# Nanobody design against a Thalassobacter glyoxalase

Target, a glyoxalase from Thalassobacter: MTFIPGTILWTELMTSDPHAAAAYYNRTAGWTVEEVDMGTGPYHVARIGDTMVAGIMGMPEGMEDVEPYWLSYIGVQDVDATAAEAEAAGATIIQPPFEVQGVGRMTILKDPFGAQIAYMTPSG

Starting nanobody, numbered sequentially along the chain: QVQLQESGGGLVQAGGSLRLSCAASRSLPFVISENWYRQPPGMQRELVATIAYDGITNYADSVKGRFTISRDRARNTVYLQMNSLKPEDTGVYYCNAEVALPSRPGKARYWGQGTQVTVSS

A model of the two together, with the target as the first chain:
Amino acid sequence: MTFIPGTILWTELMTSDPHAAAAYYNRTAGWTVEEVDMGTGPYHVARIGDTMVAGIMGMPEGMEDVEPYWLSYIGVQDVDATAAEAEAAGATIIQPPFEVQGVGRMTILKDPFGAQIAYMTPSG
Amino acid sequence: QVQLQESGGGLVQAGGSLRLSCAASRSLPFVISENWYRQPPGMQRELVATIAYDGITNYADSVKGRFTISRDRARNTVYLQMNSLKPEDTGVYYCNAEVALPSRPGKARYWGQGTQVTVSS
Repeated sequence: MTFIPGTILWTELMTSDPHAAAAYYNRTAGWTVEEVDMGTGPYHVARIGDTMVAGIMGMPEGMEDVEPYWLSYIGVQDVDATAAEAEAAGATIIQPPFEVQGVGRMTILKDPFGAQIAYMTPSG
Repeated sequence: QVQLQESGGGLVQAGGSLRLSCAASRSLPFVISENWYRQPPGMQRELVATIAYDGITNYADSVKGRFTISRDRARNTVYLQMNSLKPEDTGVYYCNAEVALPSRPGKARYWGQGTQVTVSS
């Protein structure tokens, strides 16, 4: 996958009501949503025409009491190196670098300012 | 909803060629692999060819050197070029895509409806 390093490659909404969220963003942003069965539960892919713009899913297991949130993925060439640099610069590692086949290698951090963010080295 | 549709099947004499196409109605999310399967008459569906997200291809031994899988990402289409066809290549050919997503474990599978290939002697 070709990409411009430093750009946001994907973003996801975790919410207690993904169906209602899909309808809301259809009305406000024109998103059309395809529900995808992952075998572990549904995921909703949002599009404008043929362009994929975001994902929408339910709250992760064990996080039912957490407020809904967005998670964005910044594309980088080497997520392992980025995670190490981020930690040295004051970030907290939430999830150390891990592989998701077909998607890429990614890490989830809390930046030094308290915001959650992900970095990804895309597959291919 | 994303739909996969095969085309290009038909009746062909042994030694002939066919090119199958599998078009997706929209771009797919993060693709792990795109695949061709076939189901010979009275038999189980079997994997024929795979093209992974990184472009690496794999083939069943029975078709190596005769079949070639390829894809055109701009057209959301996967192809199977079938050369030197044999009667044992007869069957229904299905395309398949496996996709992953960042925050949801597991994978989704998309299947086409199938296209008949019949190879006569």

All structures here, and all verdicts on whether a mutation strengthens, weakens or preserves binding, are computed rather than measured.

## CDR3 and the target surface around M38

Step 1 applies I32L and P105N to the starting design, our initial reference, and yields a predicted looser binder. In the reference, I32 of CDR1 rests against target Q101, and the backbone of P105 in CDR3 hydrogen-bonds to target T40. The variant cannot be placed reliably, so its contacts are unknown.

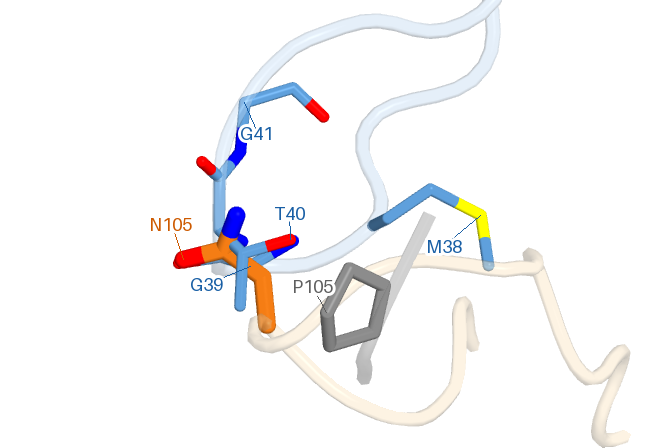
P105N near target M38, G39, T40 and G41, with the variant overlaid on the earlier pose (old side chain gray, new one orange, target residues blue). In every panel, a dashed line is a polar contact in that particular model; some don't hold up in repeat predictions, and the text doesn't count them.

In step 2, introducing A100S with P105N impairs predicted binding. Binder A100 only grazes target M38, Q101 and V103, and again no dependable pose emerges. The shared P105N is a suspect, since proline's ring may hold the backbone in shape for T40, but it is never tested alone.

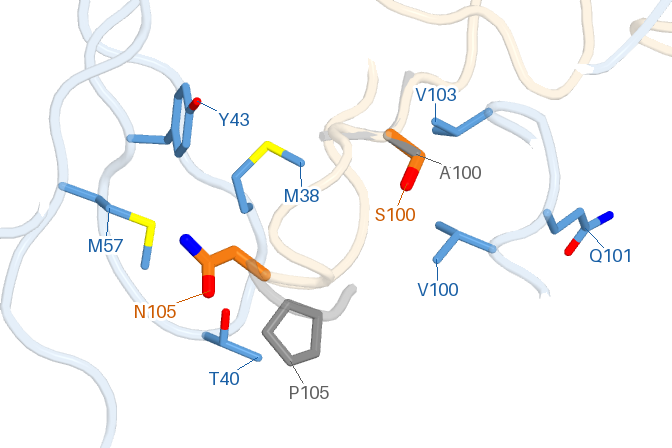
A100S and P105N with target M38, T40, Y43, M57, V100, Q101 and V103.

Step 3 makes the CDR3 mutation L101F, which raises predicted affinity. The leucine lies against target M38, Y43 and V45, and phenylalanine keeps these while also reaching target W10. A larger aromatic side chain probably fills this hydrophobic patch better. Elsewhere, binder R104 gains target M57 and binder A108 gains target V36, although binder Y110 loses its hydrogen bond to target E34. This variant becomes the reference.

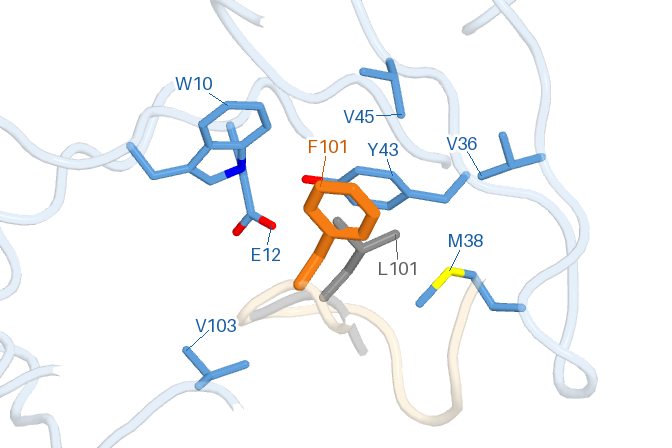
L101F among target W10, E12, V36, M38, Y43, V45 and V103.

Step 4 pairs A100F with R104T and, compared with the reference, produces much looser predicted binding. Binder R104 lies along target M38, Y43 and M57 and hydrogen-bonds to the backbone of P42. The variant has no trustworthy pose. Threonine may be too short to cover that surface, or phenylalanine too bulky for the alanine's place.

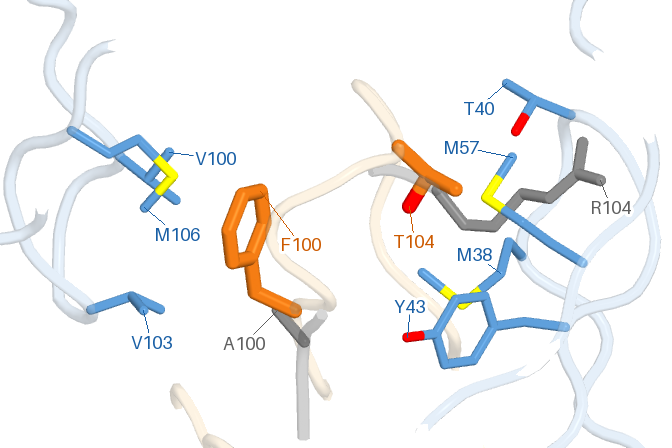
R104T and A100F with target M38, T40, Y43, M57, V100, V103 and M106.

## The loops around target W10 and G102

In step 5, the variant carrying P29L and I32V in CDR1 is predicted to bind more tightly than the reference. Binder P29 packs against target M52, whereas leucine spans both M52 and W10. Binder F101 now meets M52 as well. Position 32 stays marginal, with isoleucine brushing target G102 and valine brushing Q101 and G102. The added hydrophobic packing makes leucine the likelier contributor, though the mutations are not separated. Both carry forward into the new reference.

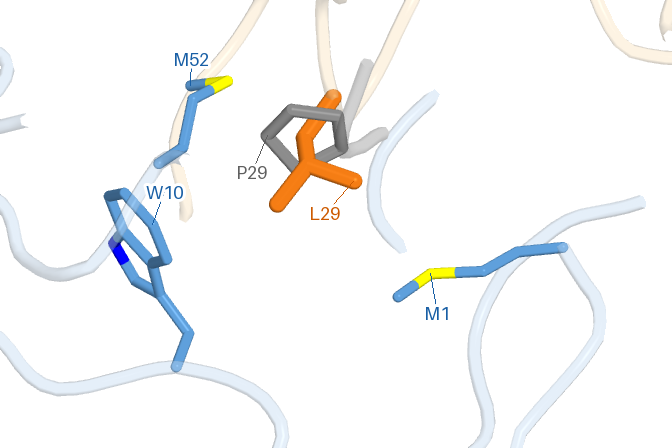
P29L beside target M1, W10 and M52.

Step 6 combines L29I, F101W, P105F and G106Y, which make the predicted interaction far weaker. In the reference, binder L29 and F101 share target W10 and M52, P105 bonds to target T40, and G106 skims target M38 and T40. No credible complex is found for the variant. Enlarging several CDR3 residues at once could crowd or reshape the loop, but no single mutation can be blamed.

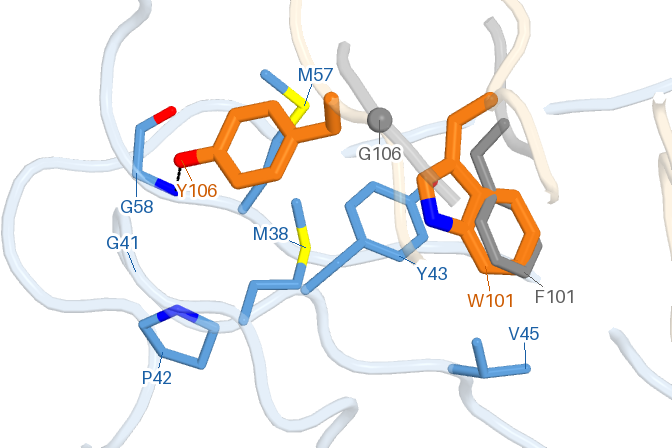
F101W and G106Y with target M38, G41, P42, Y43, V45, M57 and G58.

Step 7 applies K107R and yields a binder predicted to be about equivalent to the reference. Both residues hydrogen-bond to target M38 backbone to backbone, so exchanging one long, positive side chain for another plausibly matters little. The reference keeps its lysine.

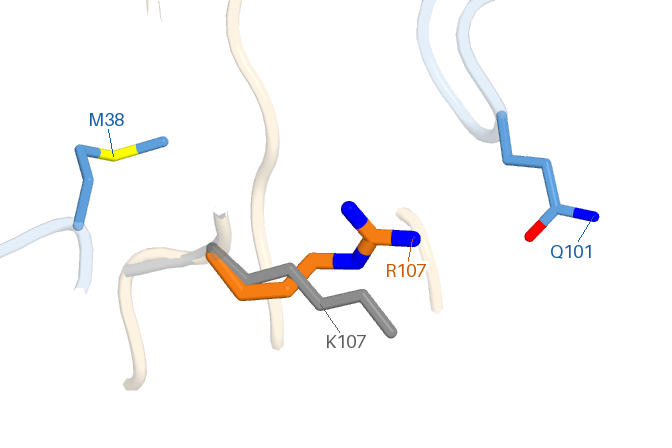
K107R near target M38 and Q101.

Introduced together in step 8, V31T and V32G impair predicted binding. Binder position 31 only brushes target G102, as either valine or threonine. At position 32, glycine remains close to G102 but loses the faint contact with target Q101. These small changes hardly explain the result, though glycine might make CDR1 more flexible.

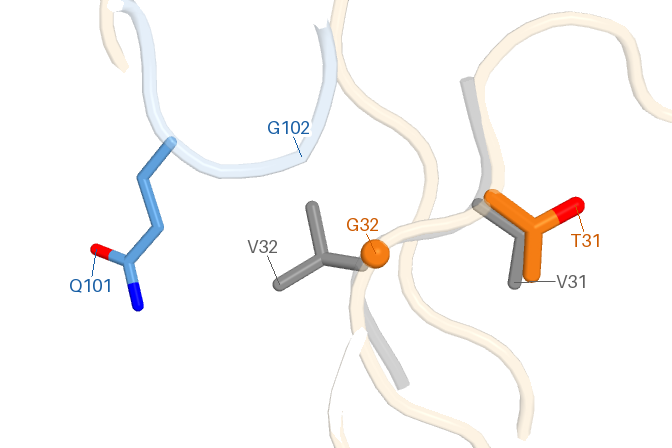
V32G and V31T beside target Q101 and G102.

Step 9 brings in V31D and P102K, which sharply lower predicted affinity. Binder V31 is peripheral, but binder P102 nests against target W10, E12, Y73 and V103. The variant cannot be positioned with confidence. Despite the nearby glutamate, a long, charged lysine probably suits this largely nonpolar site poorly, and the aspartate may add a cost of its own.

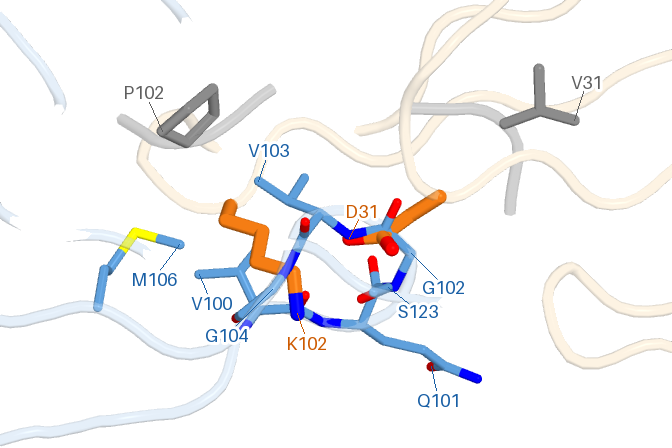
P102K and V31D overlaid on the earlier pose, with target V100, Q101, G102, V103, G104, M106 and S123.

In step 10, P102D with A108G produces looser predicted binding than the reference. The nanobody adopts a different pose, in which D102 leaves the proline's site and only skims target M1, L9, W10 and M52. Binder G108 has no steady contact, whereas alanine packs on target V36. An aspartate among aromatic rings and next to target E12 would be unfavorable, which may explain the shift.

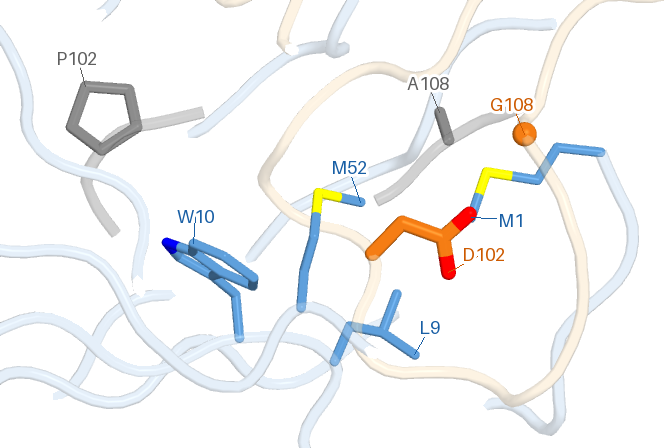
P102D and A108G with target M1, L9, W10 and M52, the old binder overlaid on the new pose.

## CDR3 beside target T40 and CDR1 beside V103

In step 11, the variant with F101Y, R104Q, K107R and R109D is predicted to bind more tightly than the reference. Binder Y101 keeps the phenylalanine's packing on target W10, M38, Y43, V45 and M52. Binder Q104 still covers target M38, Y43 and M57, but gives up G41 and hydrogen-bonds to T40 instead of the P42 backbone.

Binder R107 retains the backbone bond to target M38, and position 109 has no steady contact before or after. Binder Y110 regains its hydrogen bond to target E34 and also packs against it. K107R made little difference alone, which points to the other mutations without singling one out. All four enter the new reference.

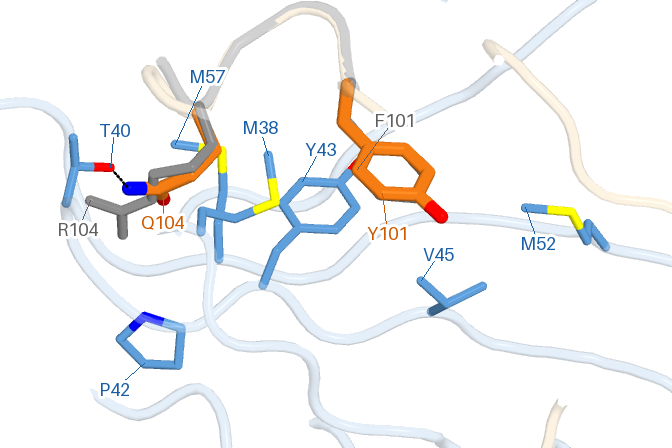
F101Y and R104Q with target M38, T40, P42, Y43, V45, M52 and M57.

Step 12 tests F30L, which makes the predicted interaction much weaker than the reference's. Binder F30 in CDR1 packs against target W10 and V103, and with leucine there is no reliable pose. Since leucine is also hydrophobic, the size and flat face of the ring seem to matter.

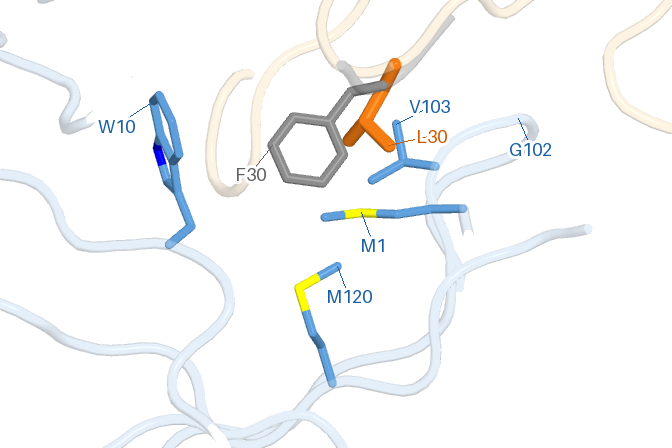
F30L among target M1, W10, G102, V103 and M120.

Step 13 applies Q104G and yields a predicted looser binder. Glycine gives up the glutamine's packing and its hydrogen bond to target T40, merely grazing target E12, Y43 and M57. Binder P105 and A108 pick up target M38, and P105 also meets G41. However, binder Y101, A108 and Y110 lose packing on target W10, V36 and E34, respectively. The side chain at 104 appears both to cover the target and to help seat the loop.

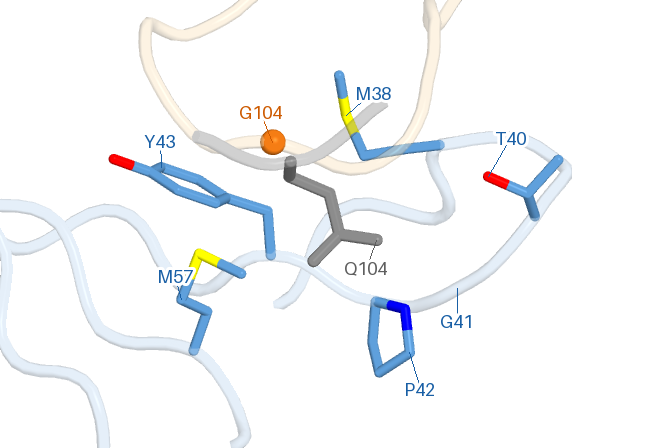
Q104G with target M38, T40, G41, P42, Y43 and M57.

## From target R47 across the three CDRs

In step 14, introducing L28E and V32T impairs predicted binding. Binder L28 barely reaches target R47 and M52, whereas glutamate forms a salt bridge with R47. Binder T32 packs on target G102, which valine only brushes. Binder Q104 gains target G41, and binder R107 bonds to the backbone of target Q101.

Against these gains, binder Y101 loses target W10 and M52, and binder Y53 loses target Q101. A salt bridge at the edge of the site may be worth less than that packing.

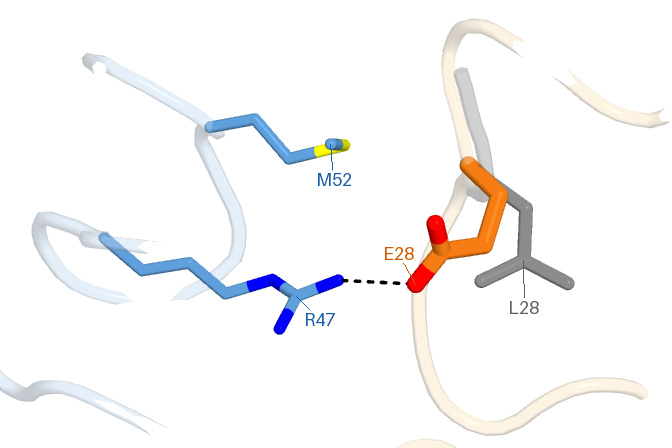
L28E beside target R47 and M52.

Step 15 pairs R26Q with F30H, which greatly lowers predicted affinity. Glutamine replaces a like-charge encounter with target R47 by a hydrogen bond, while keeping the packing on R47 and the bond to the target G49 backbone. Binder Q104 also gains a bond to the target P42 backbone. However, binder H30 holds target V103 without W10, and binder L29 loses target M1. Given the F30L result, the smaller, more polar histidine is the probable cause, though R26Q is not tested separately.

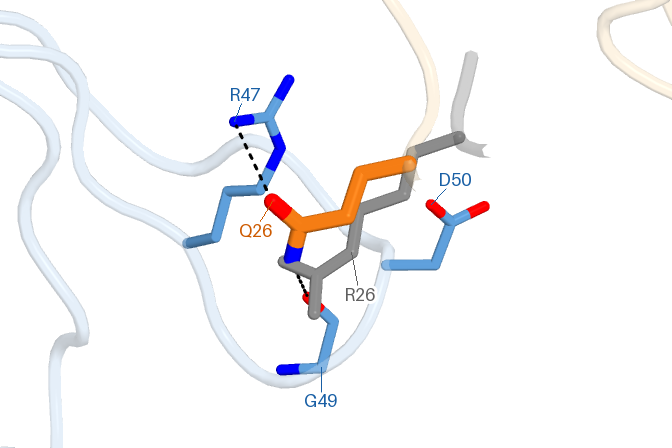
R26Q near target R47, G49 and D50.

Step 16 combines A52T and Y53H in CDR2 with Y101F and Q104H in CDR3, producing looser predicted binding than the reference. Binder position 52 has no steady contact either way. Binder H53 keeps target G102 and S123 but loses Q101, and binder F101 loses target M52.

Binder H104 keeps the glutamine's packing and adds target G41, but bonds to the G41 and P42 backbone instead of T40. Binder P105 also loses target T40, and binder S27 loses its backbone bond to target R47. New packing by binder V32, P102 and A108 apparently does not compensate, and the cost cannot be assigned to one mutation.

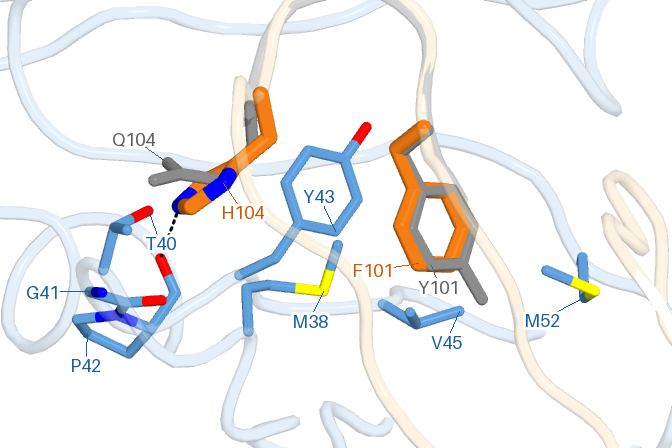
Y101F and Q104H with target M38, T40, G41, P42, Y43, V45 and M52.

In step 17, the P102S variant is predicted to bind far less tightly than the reference. The proline's place against target W10, E12, Y73 and V103 gives way to no dependable pose at all. Serine lacks both the nonpolar ring and its backbone constraint, as do the lysine and aspartate tried here, so either property may be what counts.

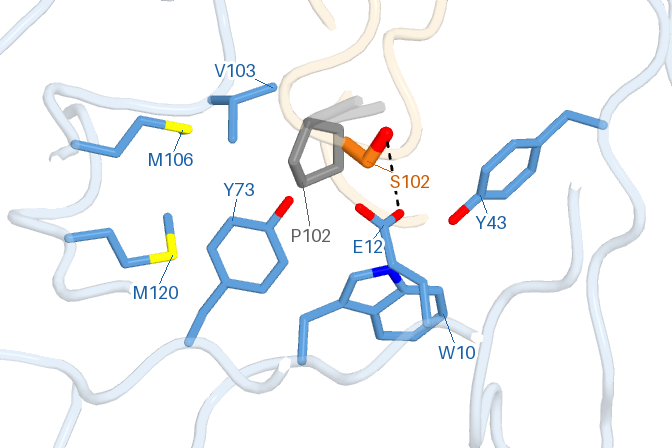
P102S among target W10, E12, Y43, Y73, V103, M106 and M120.

## What this target wants

The best design is the reference from step 11: QVQLQESGGGLVQAGGSLRLSCAASRSLLFVVSENWYRQPPGMQRELVATIAYDGITNYADSVKGRFTISRDRARNTVYLQMNSLKPEDTGVYYCNAEVAYPSQPGRADYWGQGTQVTVSS

It differs from the start by P29L, I32V, L101Y, R104Q, K107R and R109D. Its predicted binding is far better, and its interface is modelled with confidence.

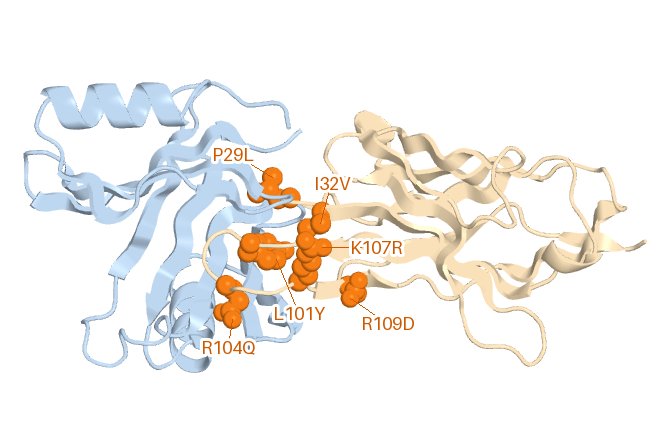
The final complex, with the target pale blue, the binder pale orange and side chains that differ from the start as orange spheres.

The predictions favor hydrophobic packing around target W10, shared by binder positions 29, 30, 101 and 102. Keep phenylalanine at 30 and proline at 102, where single substitutions are very costly. Use phenylalanine or tyrosine at 101 to span target W10, M38, Y43 and V45, and prefer leucine at 29 to reach W10 and M52.

Around that core, the models favor a side chain at 104 long enough to cover target M38, Y43 and M57 with a polar tip, such as glutamine. The best design also hydrogen-bonds through binder S103 to target E12 and Y73, through binder Y110 to target E34, and through the binder backbone at 105 and 107 to target T40 and M38. Position 107 accepts lysine or arginine, while P105 and the CDR2 residue Y53 are safest left alone.

The predictions argue against polar or charged replacements at 30 and 102, glycine at 104, and several bulky additions to CDR3 at once. They also give no support for pursuing polar bonds to target R47 at the expense of packing on W10.